Redesigning a minibinder for acyl carrier protein

The target is a bacterial acyl carrier protein, a small protein that holds growing chains during fatty acid synthesis.

Target sequence: MSVEDKVKKIIAEKLGVEIDKVVPEASFVDDLGADSLDLVELIMSMEEEFETDISDEVAEKLLTVKDVIDYINSH

Starting binder, a helical miniprotein of 90 residues: SPDARRLAELEREFAALEETTAILKAELKAIQAEANAELDRVGRGGPGAREVRRRLQRVDDDLVAVEEEFLLPMRAVRSQQRAVERRLAQ

The predicted pose of the binder on its target:
Amino acid sequence: MSVEDKVKKIIAEKLGVEIDKVVPEASFVDDLGADSLDLVELIMSMEEEFETDISDEVAEKLLTVKDVIDYINSH
Amino acid sequence: SPDARRLAELEREFAALEETTAILKAELKAIQAEANAELDRVGRGGPGAREVRRRLQRVDDDLVAVEEEFLLPMRAVRSQQRAVERRLAQ
């Protein structure tokens, strides 16, 4: 399963949204309905799946599905 | 080994934080759902709407506290676990 597919699956599961809503341009807060607790849990899930550490500074810049995919692909 | 003992301690800490977080989140989300349903019934300018919005604000404040007191520490524990695991793998 690709990085994009894994990221989309995690986002859909954690935010409780249908996978077809999880498009690259979708904003977690504005489009997918995430609150601050959801965002922290989402970041933690990404760290666990991809065995990486995401700094608070980086996490603050991960606003869309694409932002997460691009970060994982670069690290 | 010291690293193995440290890993066991971190796992216990994570599990305790995880259990507490799950309980608090479920309680706060239930209160939020009930308050939102009440707001829908009374309408934005309806009788008691201000008190319902005040309740929603308190739930929001409590969710922030759960994040700060439990979820962020859980994330820190996981980061420490990964560091110990990398050392053990060398």

The site on the target comprises the helical residues S36, L37, D38, V40, E41, I43, M44, E47, E48 and D56, together with D35 and T52 through S55 in loops. It thus mixes hydrophobic side chains with many acidic ones. All structures here, and all judgments of whether a change strengthens, weakens or preserves binding, are computed rather than measured. Each variant is compared with the baseline, the best design so far, which at first is the starting binder.

What does R75E do in the binder's second helix? It is expected to hurt. R75 lies against the target's M44 and E47, forms salt bridges with E47 and D56, and hydrogen bonds to the backbone of I54. With glutamate, the binder has no reliable placement, plausibly because a negative charge now faces two acidic residues.

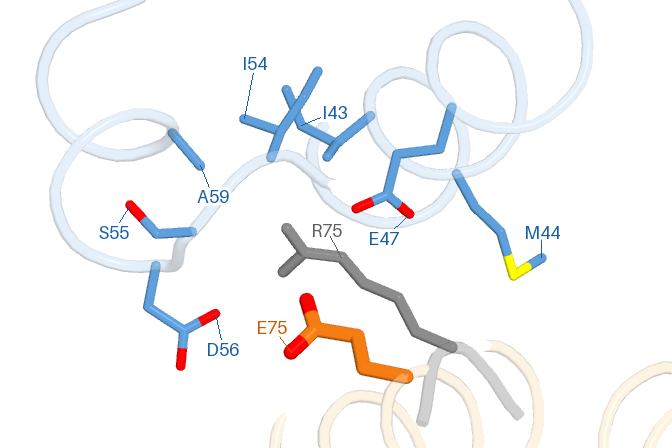
R75E laid onto the baseline pose, with the old side chain gray, the new one orange and target residues, including M44, E47, I54 and D56, blue. Throughout, dashed lines are the polar contacts of just the one model drawn; a bond that most other predictions lack is treated as absent in the text.

How does Q32R, in the first helix, fare? It is predicted to be neutral. Q32 has no consistent partner, whereas arginine forms a salt bridge with the target's D35. An added ion pair need not improve a design, and the baseline keeps Q32.

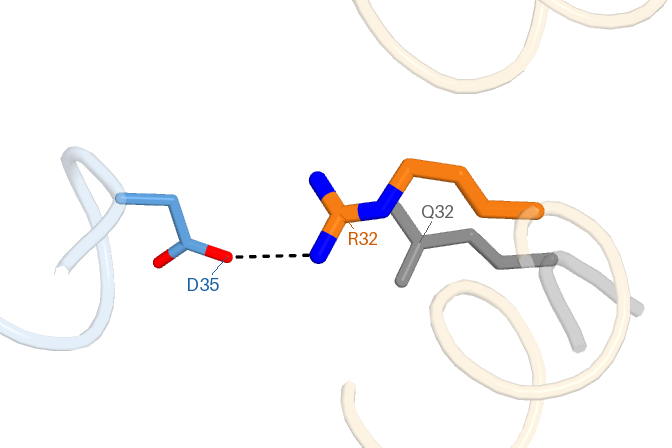
Q32R beside the target's D35.

What follows from R78M, in the second helix? This variant scores below the baseline. R78 makes a salt bridge with the target's E48, which uncharged methionine cannot replace. That loss may be why the complex is no longer modelled with confidence.

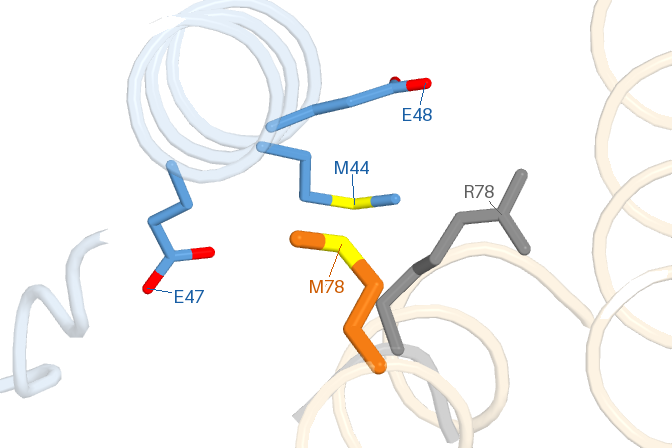
R78M with the target's M44, E47 and E48.

How does R75V compare? It is predicted to be deleterious, and the binding pose becomes uncertain. Valine brings no repelling charge, so the result suggests that simply losing arginine's reach and its attraction to the target's E47 and D56 is costly.

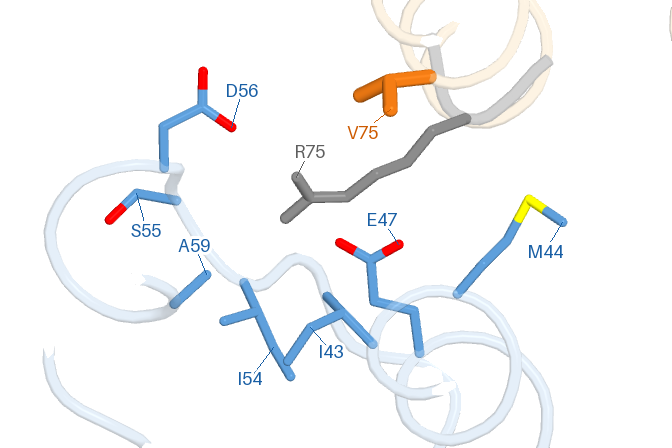
R75V laid onto the baseline pose, near the target's M44, E47, I54 and D56.

What if F14M, in the first helix, is paired with R78E? The result is expected to be a weaker binder. In the baseline, F14 rests on the target's M44 and R78 pairs with E48; the variant finds no dependable pose. Repulsion between the new glutamate and E48 is a reasonable suspect, but the two substitutions cannot be separated here.

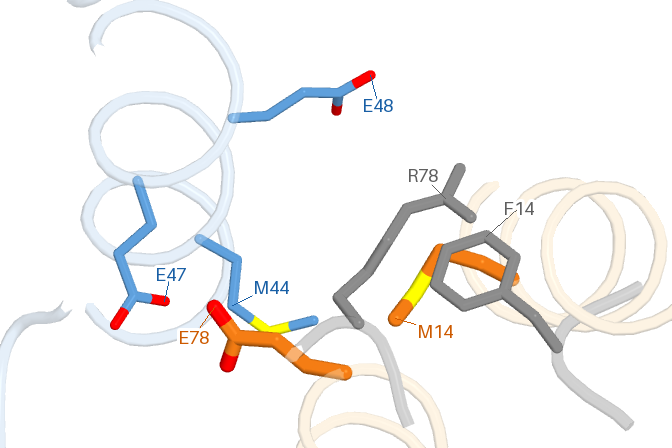
F14M and R78E with the target's M44, E47 and E48.

What about R82H, farther along the second helix? It is expected to hurt. R82 forms salt bridges with the target's E47 and D53, and with histidine the binder cannot be placed confidently. Being shorter and mostly uncharged, histidine is probably a poor replacement between these acids.

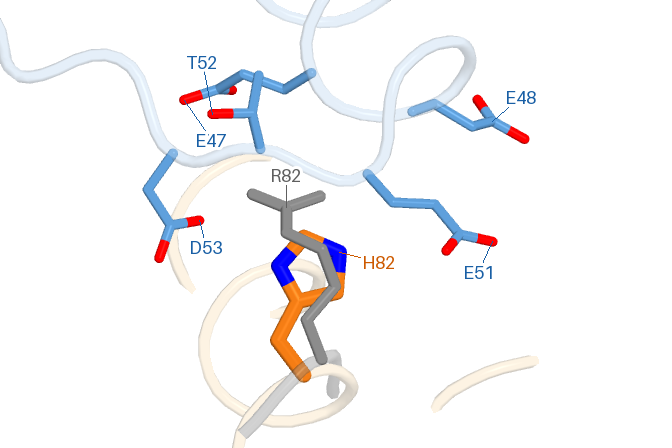
R82H near the target's E47, E48, T52 and D53.

Does L63I, also in the second helix, make a difference? It scores below the baseline. L63 only grazes the target's L37, yet its isomer leaves the pose in doubt. So light a contact does not explain the result.

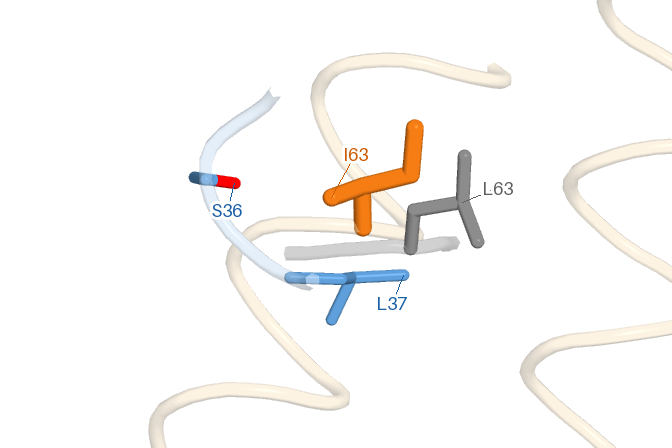
L63I beside the target's S36 and L37.

What happens with R75Y and S79L, a helical turn apart? Together they are predicted to be deleterious. Tyrosine cannot reproduce the salt bridges of R75, and leucine puts a nonpolar group where serine brushes the target's D53. No convincing complex emerges, and either change could contribute.

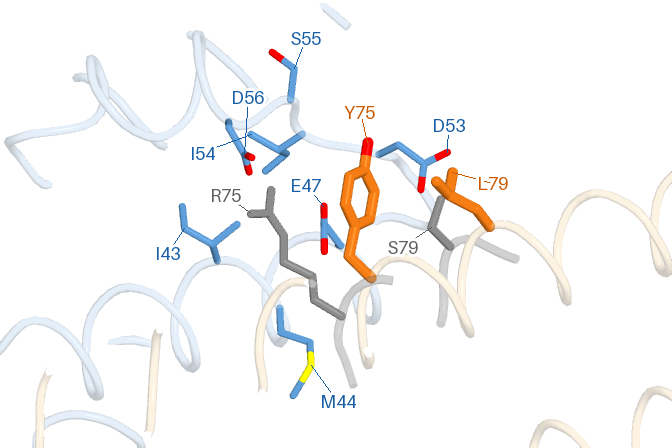
R75Y and S79L laid onto the baseline pose, near the target's M44, E47, D53 and D56.

How do S79R and R82H fare together? They score about level with the baseline, which stays as it is. H82 hydrogen bonds to the target's D53 in place of arginine's salt bridges, while R79 gains a salt bridge with D56 and a hydrogen bond to the I54 backbone. Since R82H alone is expected to hurt, S79R appears to compensate, perhaps by restoring positive charge nearby.

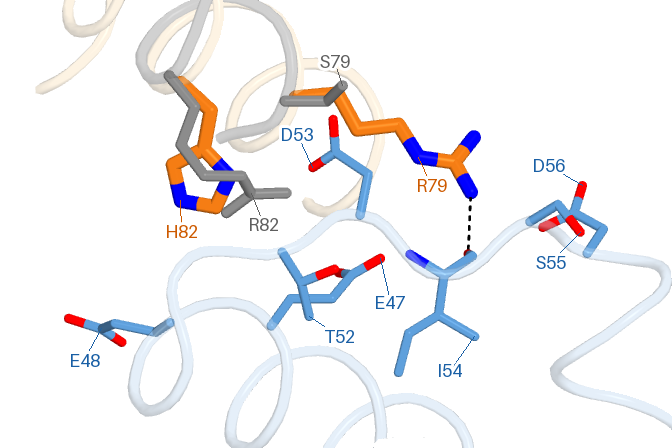
S79R and R82H with the target's E47, D53, I54 and D56.

And if S79W accompanies R82H? This variant is expected to bind more weakly than the baseline, and it has no well-defined pose. Tryptophan is large but uncharged, so it presumably cannot offset the lost salt bridges of R82 as arginine at position 79 seems to.

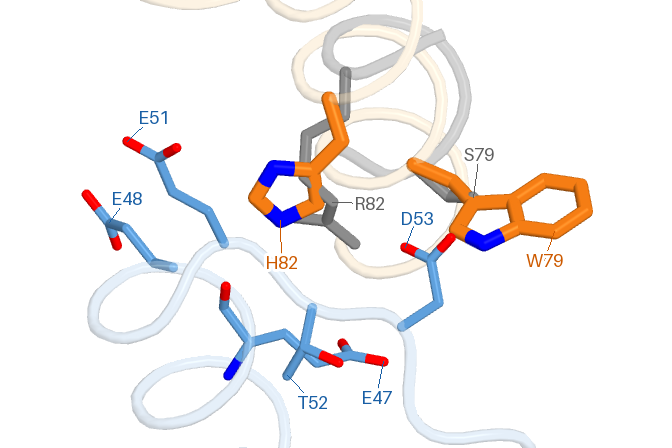
S79W and R82H near the target's E47, E48, T52 and D53.

What comes of F14I and K25R, both in the first helix? The pair scores below the baseline. F14 contacts the target's M44, while K25 lies along L37 and E41 and forms a salt bridge with the latter. Each substitution preserves chemical class, yet the placement becomes unreliable. Shape may matter, though at which position is unclear.

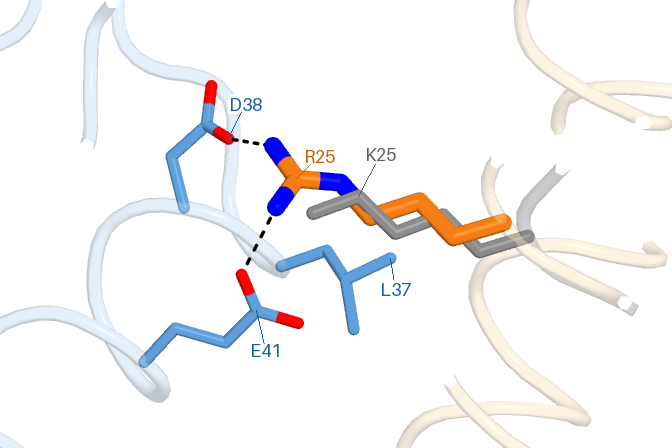
K25R with the target's L37, D38 and E41.

What is the effect of K25R with R75G? It is predicted to be deleterious, with no trustworthy pose. Glycine removes the side chain that reaches the target's M44, E47, I54 and D56, and it tends to destabilize helices. K25R may also contribute by altering the fit against L37 and E41.

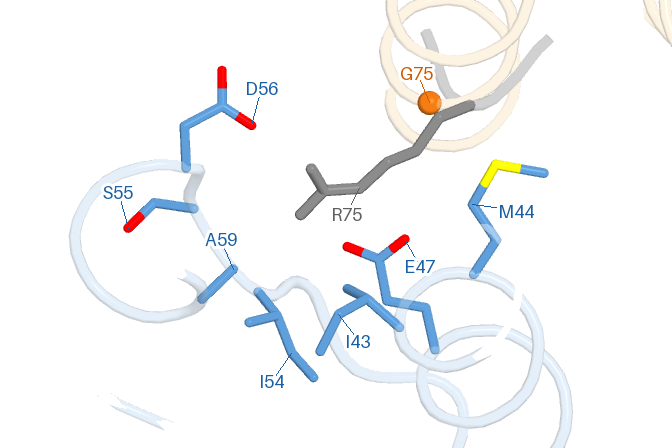
R75G near the target's M44, E47, I54 and D56.

Where does R75K leave the design? It scores far above the baseline and is carried forward. Like arginine, lysine lies against the target's M44 and E47, pairs with E47 and D56, and hydrogen bonds to the I54 backbone. Its positive charge probably distinguishes it from the other replacements at this position, but the matching contacts do not explain its large advantage over arginine.

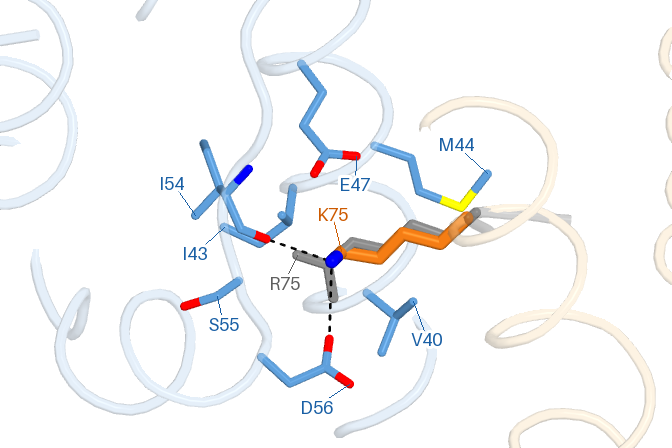
R75K among the target's M44, E47, I54 and D56.

On this new baseline, what do E67L and S79M do in the second helix? They are predicted to be neutral together and are not kept. Position 67 trades a hydrogen bond with the target's S36 for packing against L37, while still touching V40. S79, which in this baseline hydrogen bonds to the target's D53, gives way to a methionine that rests against it. The binder's R82 also loses its contacts with T52. The gains and losses may roughly cancel.

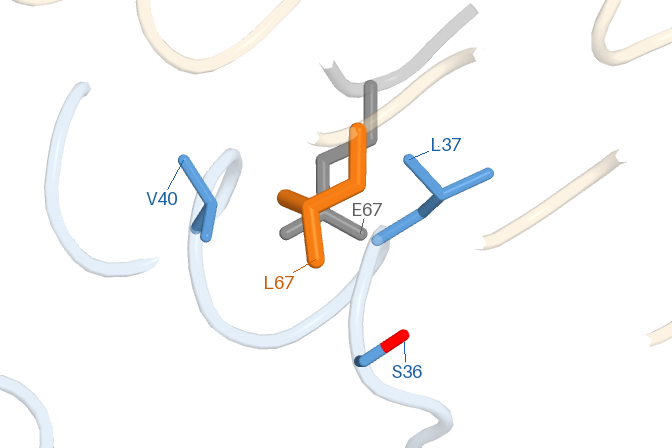
E67L with the target's S36, L37 and V40.

How does the binder respond to F14Y and M74K, one in each helix? The pair is expected to help, and both join the baseline. Y14 only skims the target's M44, where phenylalanine sits against it, and K74 maintains methionine's contact with M44. Elsewhere, the binder's R78 gains packing against E48, while L71, K75 and R82 lose theirs against the target's M44, E47 and T52, respectively. Extra positive charge may suit the acidic surface, but neither substitution can be credited alone.

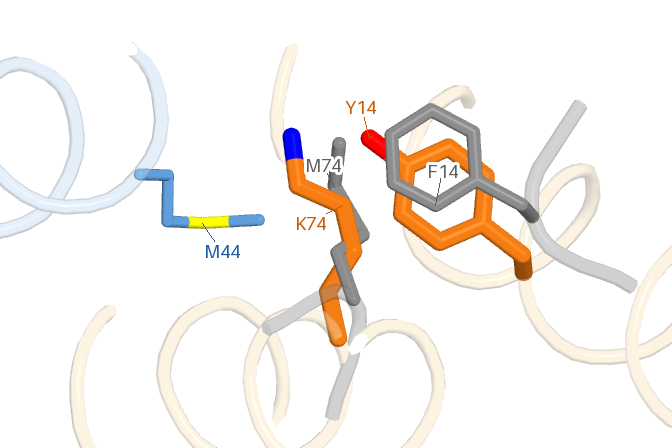
F14Y and M74K around the target's M44.

What does L71Y do in the second helix? It is expected to give a far weaker binder, so leucine stays. L71 nestles against the target's L37, V40 and E41, whereas the variant cannot be positioned with any certainty. A bulky ring with a polar tip probably fits this largely hydrophobic spot poorly.

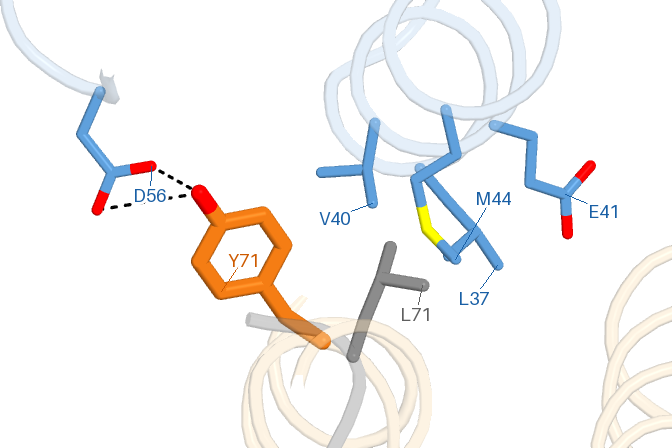
L71Y with the target's L37, V40, E41 and M44.

The best design carries F14Y, M74K and R75K. It scores far above the start, and its interface is predicted with confidence.

Final sequence: SPDARRLAELEREYAALEETTAILKAELKAIQAEANAELDRVGRGGPGAREVRRRLQRVDDDLVAVEEEFLLPKKAVRSQQRAVERRLAQ

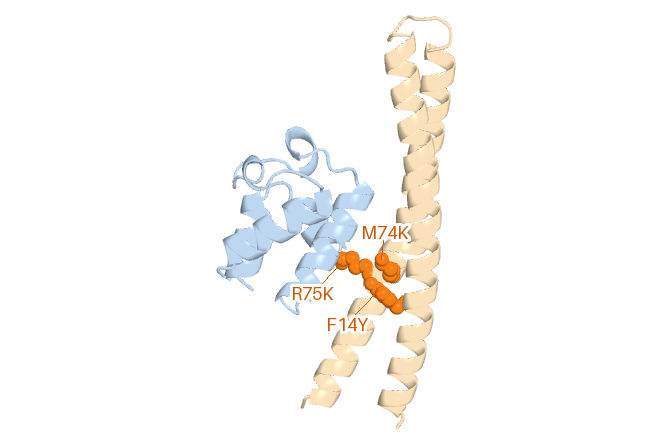
The whole final complex, with the target pale blue, the binder pale orange and the side chains of Y14, K74 and K75 as orange spheres.

The predictions favor a binder that covers the target's hydrophobic patch and meets the surrounding acids with long, positive side chains. On the binder, L63, L71 and L72 cover the target's L37 and V40, joined by E67, which also hydrogen bonds to S36. Leucine is preferred over isoleucine at 63 and strongly over tyrosine at 71. Position 75 favors lysine, reaching past the target's M44 to E47, D56 and the I54 backbone. Arginines at 78 and 82 engage E47, E48 and D53, while the binder's K25, K29 and R86 pair with E41, D35 and D53, respectively. Near the target's M44, Y14 and K74 are favored as a pair.

The predictions argue against removing or reversing the charge at 75 or 78, and against removing it at 82 without compensation nearby. They also caution that a new salt bridge may bring no gain, and that a conservative substitution can shift expected binding in either direction.